Mutations in an antibody Fv modelled against a META domain-containing protein

The target is a META domain-containing protein from Paracoccaceae, possibly a single domain of it: MRRALLALPLALLACVQTPELRPYPWKLVSIGGKPFAATATFALDESGKRVSGQAPCNTWSGRIVTTPSPEWAIRDVVSTEMACPDLAAEQEFYAGLARATHMAVGIGYLRLTDTKGFTMEFVPLAP

The starting Fv, numbered sequentially along each chain, is: VH: QVQLQHSGGGLEQPGGSLRISCAASGFTYDYDVFSWVRQAPGKGLQWVSTILLYDDSTHYADSVRGRFTVSRDTSKNMVYLQMNSLRVEDTALYYCVKNEPFLGFWGQGTLVTVSS VL: DIQMTQSPATLSVSPGETVTLSCRASQSDYSELAWYRHKAGQAPMILVSGAHIRASGAPARFSGSGYGTEFTLTITSLQSEDFAVYYCLQNGQNYFTFGQGTKVEVK

Predicted starting complex, target first:
Amino acid sequence: MRRALLALPLALLACVQTPELRPYPWKLVSIGGKPFAATATFALDESGKRVSGQAPCNTWSGRIVTTPSPEWAIRDVVSTEMACPDLAAEQEFYAGLARATHMAVGIGYLRLTDTKGFTMEFVPLAP
Amino acid sequence: QVQLQHSGGGLEQPGGSLRISCAASGFTYDYDVFSWVRQAPGKGLQWVSTILLYDDSTHYADSVRGRFTVSRDTSKNMVYLQMNSLRVEDTALYYCVKNEPFLGFWGQGTLVTVSS
Amino acid sequence: DIQMTQSPATLSVSPGETVTLSCRASQSDYSELAWYRHKAGQAPMILVSGAHIRASGAPARFSGSGYGTEFTLTITSLQSEDFAVYYCLQNGQNYFTFGQGTKVEVK
């Protein structure tokens, strides 16, 4: 058999790489198909393995998980522990992050989804 | 309810210029994304250009880059497509489209005809 | 440059049939894929986004599937309004690319 030439190209084509998050901040604008009125943001750190940002009441950070491919998720979320009037929205945001397993990115948007109808939609946040 | 209302359009000669417009009503979000999509007679849909209202960044199909300019008037919620150096191949029905989160809300289109 | 190729070019079917339309990307870039129905004289209607997510307002008979470079739209129990042209769309990071369309016509 040839030295995996036919198998290697097919294996490389079947090996789906996970999407890469752009290096600027993102702002949540809808969750579950409804507008999100409070502030929730995140941005990639320099390592490319963590994100951090502002939730409605707290600052937060989390680890990017990309296995198994092509999954993309934010896990191990930690936050400060401030109470504020928007705490219910903050809990909705964190619950959404926990539910999402995939990311799509394109012109002017980013979407996190569970691939079964749940979505979180983001737009670029100005520097 | 978002509404996209077209204006402009019409007949031009090759090498001429035309501006078409899209008035967006029923929303005021500064993160919206608008696109122009066209359909030439007997042909499929073709993306033309996109503007992000967030920072006015723009993207163009290769076939129109350098000839067309997408822009907006923030005070009037208007999106424009300035079409210069028109070619016969630019003849099409031009749709204004708002993202939702992508090409989800379409206007009814305006016809641009380029012929001698 | 990513190209989107749809097949078949034309499909002749009867009302009530189930059909599957195909869309192939020339390469994968983790772009999101959408499907549209376009009836003559009307604006296109989004049916599916995220390759799998039925759009709000789209009838339940539409479903999408696929990953990487191979995608399908399935229409169960075709209705009279479903005889139209269907487009796939890839939202790339710097461009959108439509497939050339599949015409679904009555047999």

All structures and effects on binding are computed predictions rather than measurements.

1. The variant with Y to N at heavy position 31 and Q to E at light position 93 is predicted to perform worse than the starting design. In CDR-H1, the smaller N31 still touches target V123 but loses target V29. In CDR-L3, E93 gives up the backbone hydrogen bond and packing with target R22 and lies beside target E20. Lost hydrophobic contact and charge repulsion could both contribute.

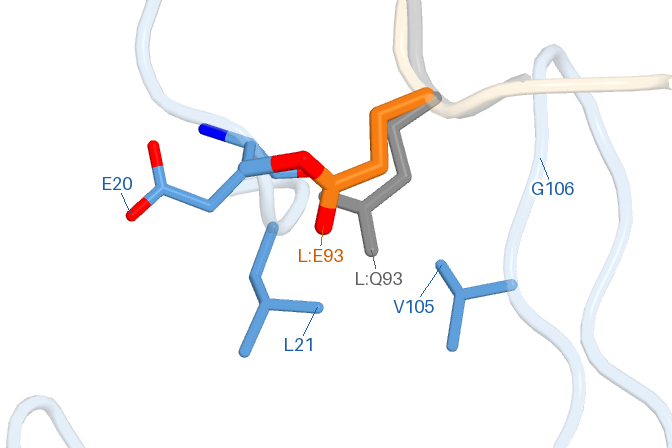
Light Q to E at position 93 near target E20, L21 and V105, with the old binder overlaid on the new pose, the old side chain gray, the new one orange and the target blue. Dashes in these pictures mark polar contacts in a single prediction; a bond that most other predictions lack is treated as absent in the text.

2. With D to N at heavy position 30, the binder is expected to grip more loosely than the starting design. This CDR-H1 aspartate has no stable target contact, and asparagine only grazes target P127. The pose shifts, however: heavy Y54 trades target P124 for P25, light Y30 leaves target P19, and light E32 leaves target A104. The local contacts do not explain this rearrangement.

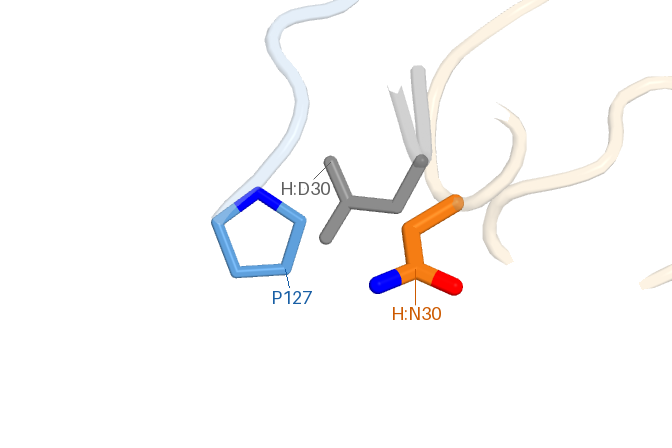
Heavy D to N at position 30 with target P127, the old binder overlaid on the new pose.

3. L to P at heavy position 52 tightens the predicted hold relative to the starting design. Leucine in CDR-H2 rests against target G108, whereas proline only brushes target I107. Heavy Y54 now reaches G108 and hydrogen-bonds to its backbone, while heavy V33 gains contact with I107. The compact, rigid proline may help its neighbours settle around this target loop. The mutation is carried forward.

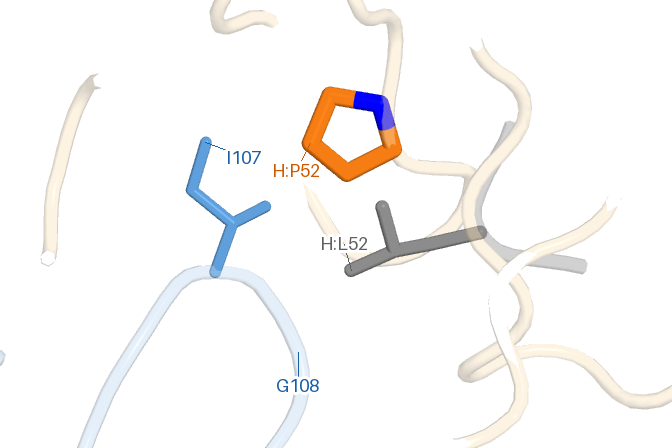
Heavy L to P at position 52 with target I107 and G108.

4. Combining V to S at heavy position 33 with T to Y at heavy position 50 gives a variant predicted to perform far worse than the best design so far. Both original residues touch target I107. Tyrosine keeps that contact and serine loses it, while the hydrogen bonds from heavy Y54 and N99 to the target loop's backbone disappear. Added bulk on one side of I107, or lost hydrophobic surface on the other, may unseat the loop.

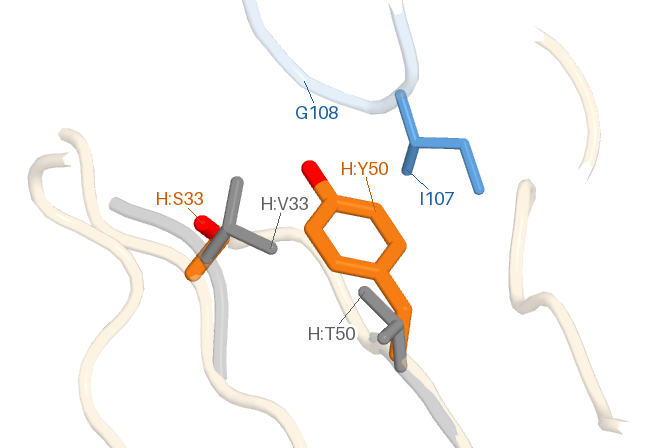
Heavy V to S at position 33 and T to Y at position 50 with target I107 and G108, the old binder overlaid on the new pose.

5. Once Y to M at heavy position 54 and D to E at heavy position 55 are made, the modelled grip is much looser than in the best design so far. Y54 bridges target G108, P124 and A126, but the flexible methionine finds no lasting contact. E55 reaches target P127, where D55 only skimmed target Y24. Losing the bridge in CDR-H2 is a plausible cause, although the mutations are not separated.

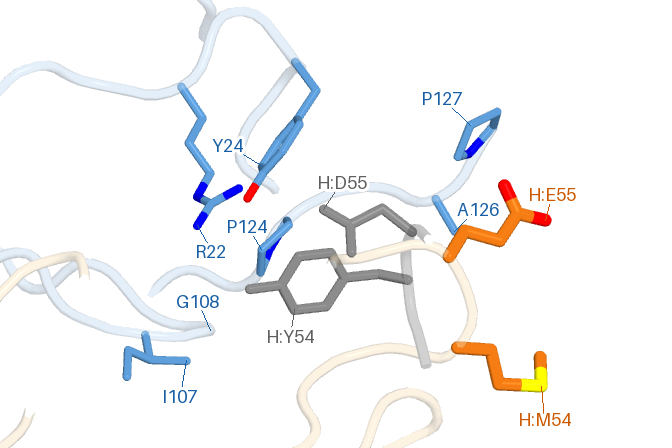
Heavy Y to M at position 54 and D to E at position 55 among target Y24, G108, P124, A126 and P127.

6. Y to W at heavy position 54, G to A at light position 92 and Y to E at light position 95 leave the predicted hold looser than in the best design so far. Tryptophan lies against target Y24, P124 and P127 but loses the bond to target G108. Alanine loses the backbone hydrogen bond between light G92 and target I107, and position 95 remains marginal. Both chains thus surrender a bond to the same target loop, which may explain the decline.

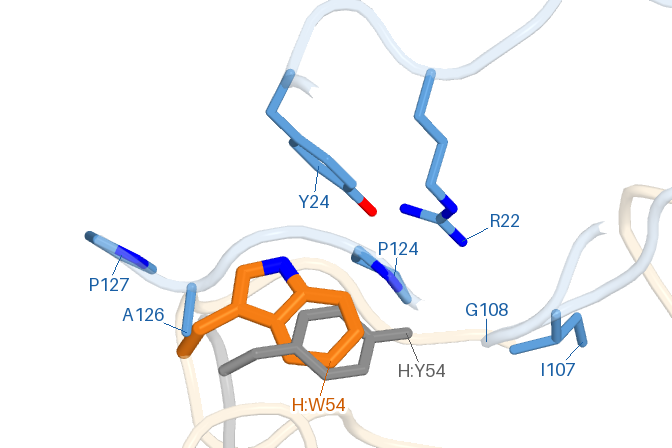
Heavy Y to W at position 54 among target Y24, G108, P124 and P127.

7. The variant with Y to L at heavy position 31 is predicted to perform far worse than the best design so far. Leucine still touches target V123, but heavy V33 and N99 lose their contacts with target I107, and light E32 loses its backbone hydrogen bond with target Y109. Since this mutation acts alone, hydrophobicity appears insufficient here; the aromatic side chain may help position the wider interface.

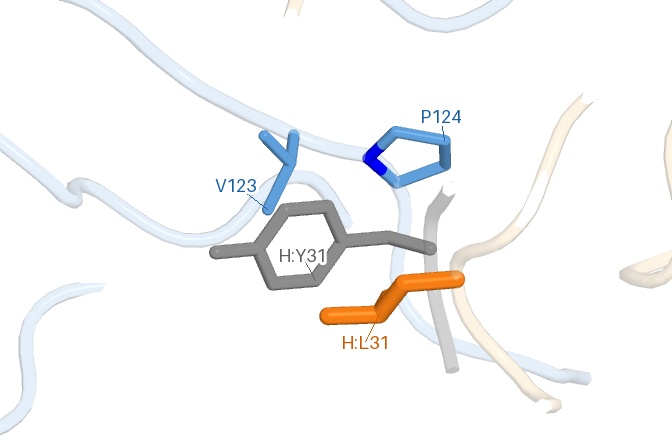
Heavy Y to L at position 31 with target V123 and P124.

8. With T to V at heavy position 50, Y to F at light position 30 and G to D at light position 92, the binder is expected to grip more loosely than the best design so far. Each replacement preserves its contacts, including those of the CDR-L1 ring with target P19, W72 and M103. Elsewhere, heavy H59 leaves target I107 and light N91 loses its bond with target Y109. The contacts do not reveal which mutation is responsible.

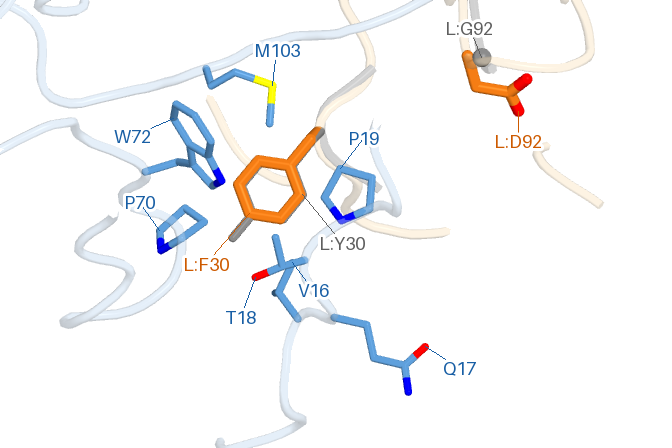
Light Y to F at position 30 and G to D at position 92, with target T18, P19, P70, W72 and M103.

9. D to E at heavy position 55 with Q to E at light position 93 loosens the computed hold relative to the best design so far. Light E93 keeps the hydrogen bond to the backbone of target E20 and adds contacts around target P19 and V105. Heavy E55 has no stable partner, however, and heavy Y54 detaches from target G108. That loss, or the acid placed near E20, may outweigh the gains.

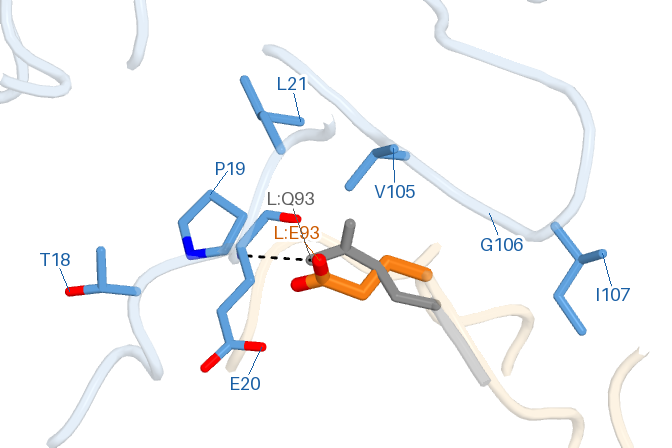
Light Q to E at position 93 with target P19, E20 and V105.

10. The variant with L to R at heavy position 103 and N to K at light position 91 is predicted to perform better than the best design so far. Neither residue at heavy 103 holds a target contact. Light K91 retains packing and a backbone hydrogen bond with target Y109 but releases target G106 and I107. In CDR-H3, heavy P101 moves from Y109 to target V123 and heavy F102 gains target E121, while light H52 gains target T115. The benefit may therefore be indirect. Both mutations are carried forward.

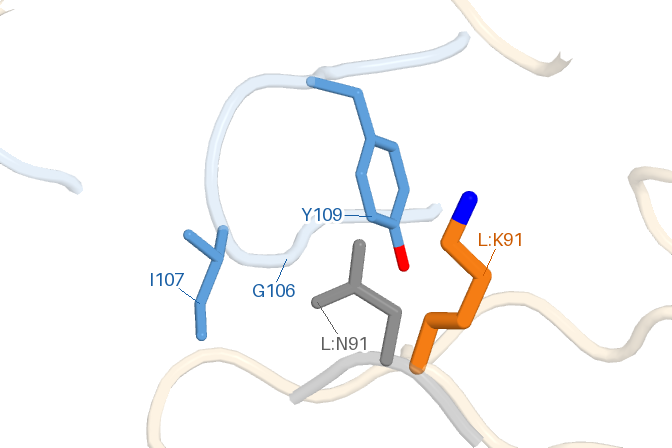
Light N to K at position 91 with target G106, I107 and Y109.

11. Once D to Y at heavy position 30, Y to D at light position 30 and G to Y at light position 92 are made, the predicted grip is far looser than in the best design so far. The variant cannot be placed reliably, so its contacts are unknown. Beforehand, light Y30 nestles among target V16 to P19, W72 and M103, light G92 bonds to the backbone of target I107, and heavy D30 is peripheral. A charge in that largely hydrophobic pocket, or a ring replacing glycine, could be disruptive.

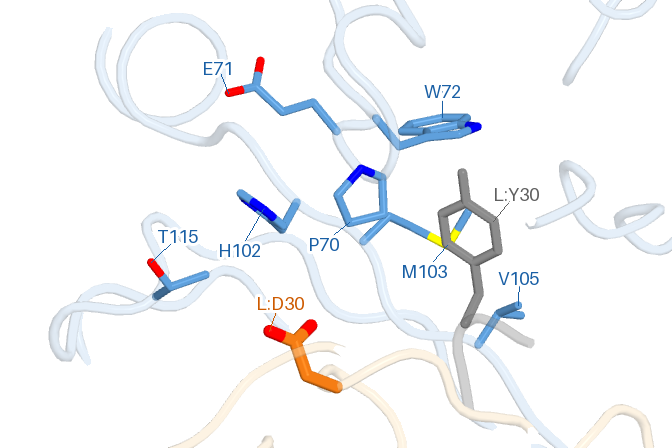
Light Y to D at position 30 near target P70, W72, M103 and V105, the variant overlaid on the earlier design's pose.

12. H to S at light position 52 leaves the predicted hold about the same as in the best design so far. The CDR-L2 histidine hydrogen-bonds to target T113 and touches target T115, whereas serine maintains neither contact. These interactions appear to contribute little. The mutation is not retained.

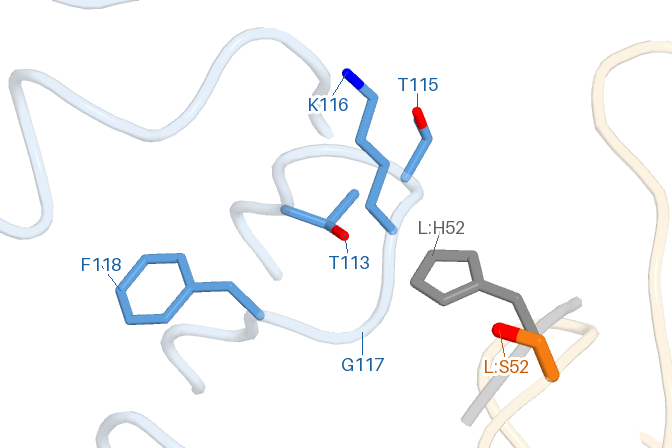
Light H to S at position 52 with target T113 and T115.

13. The variant with Y to V at heavy position 54, S to E at light position 49 and Q to L at light position 93 is predicted to perform better than the best design so far. Framework E49 turns a hydrogen bond with target R111 into a salt bridge, despite lying near target E121. L93 exchanges the bond to target E20 for hydrophobic contact with target P19 and V105. V54 rests on target P124 and A126 and releases target G108, which heavy P101 now touches. Charge pairing and nonpolar packing may together compensate for the tyrosine. All three mutations are carried forward.

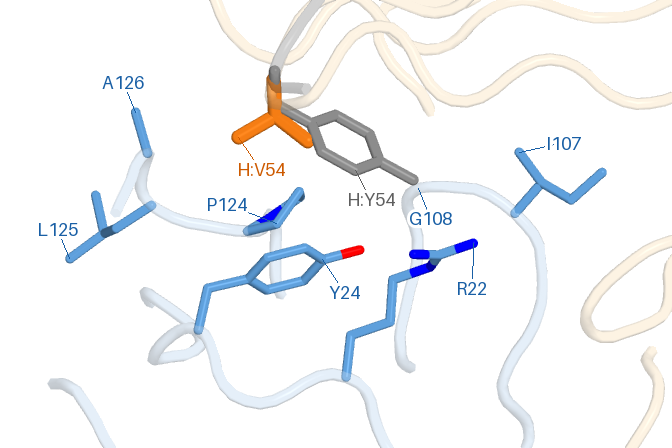
Heavy Y to V at position 54 with target G108, P124 and A126.

14. With H to D at heavy position 59, the binder is expected to grip much more loosely than the best design so far. The CDR-H2 histidine lies against target I107, while aspartate has no lasting contact. The pose shifts, and heavy T50 and P52 also lose I107, although heavy V33 and N99 gain it. A short, charged side chain probably makes a poor wall around this isoleucine.

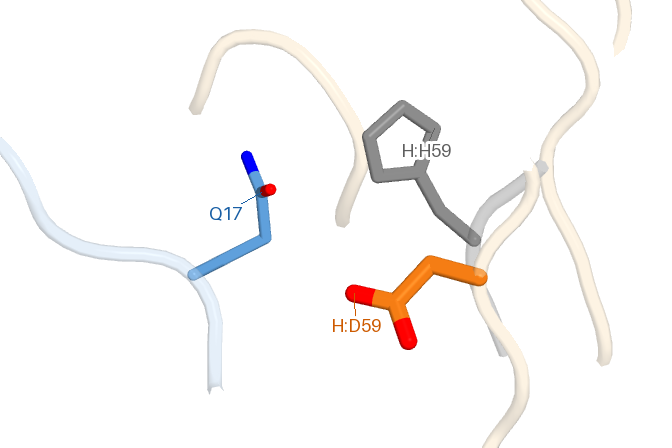
Heavy H to D at position 59 with target Q17, the old binder overlaid on the new pose.

15. Y to T at heavy position 31, F to W at heavy position 102 and G to T at light position 50 leave the modelled hold far looser than in the best design so far. T31 only grazes target V29 and V123, and light 50 remains marginal. W102 meets target T119 instead of Y109, R111 and E121, while heavy P101 loses target G108, Y109 and V123. Displacement of CDR-H3 and loss of the ring at heavy 31 are both plausible causes.

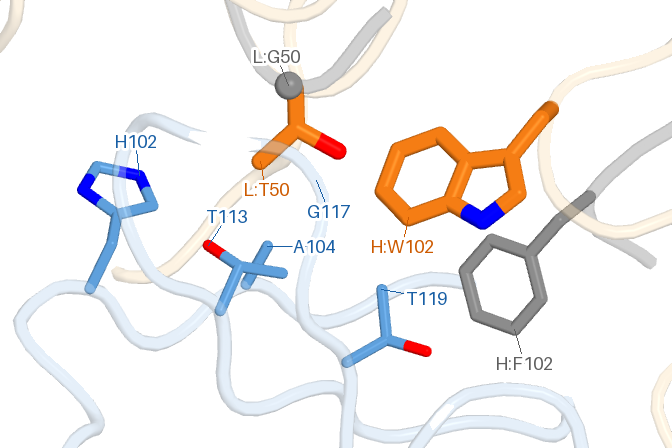
Heavy F to W at position 102 and light G to T at position 50 near target T113 and T119, the old binder overlaid on the new pose.

The best design overall is variant 13, which has a confidently modelled interface and is predicted to bind far better than the start: VH: QVQLQHSGGGLEQPGGSLRISCAASGFTYDYDVFSWVRQAPGKGLQWVSTIPLVDDSTHYADSVRGRFTVSRDTSKNMVYLQMNSLRVEDTALYYCVKNEPFRGFWGQGTLVTVSS VL: DIQMTQSPATLSVSPGETVTLSCRASQSDYSELAWYRHKAGQAPMILVEGAHIRASGAPARFSGSGYGTEFTLTITSLQSEDFAVYYCLQKGLNYFTFGQGTKVEVK

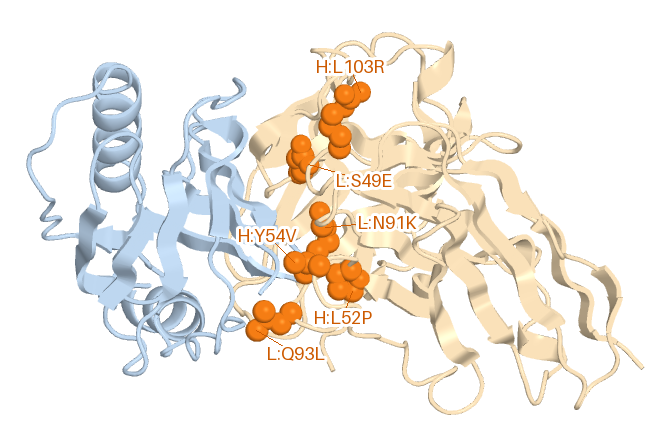
The final complex, with the target pale blue, the binder pale orange and side chains that differ from the start as orange spheres.

The predictions favor a binder that encloses target I107 with uncharged side chains: heavy T50, P52 and H59 and light F96, with light G92 bonding to its backbone. They also favor aromatic residues at heavy 31, against target V123 and P124, and at light 30, in the pocket by target P19, W72 and M103. Heavy P101 and F102 cover the strands around target Y109, joined by light K91. Target R111 suits acidic partners at light 32 and 49, while compact nonpolar residues fit at heavy 54 and light 93. Support for light 49, 91 and 93 and heavy 54 and 103 comes only from combined mutations, and light H52 appears dispensable.

The clearest changes to avoid, each tested alone, are leucine at heavy 31, aspartate at heavy 59 and asparagine at heavy 30. With less certainty, the predictions also disfavor an acid at light 30 or 93, any replacement of light G92, and larger rings at heavy 50 or 102.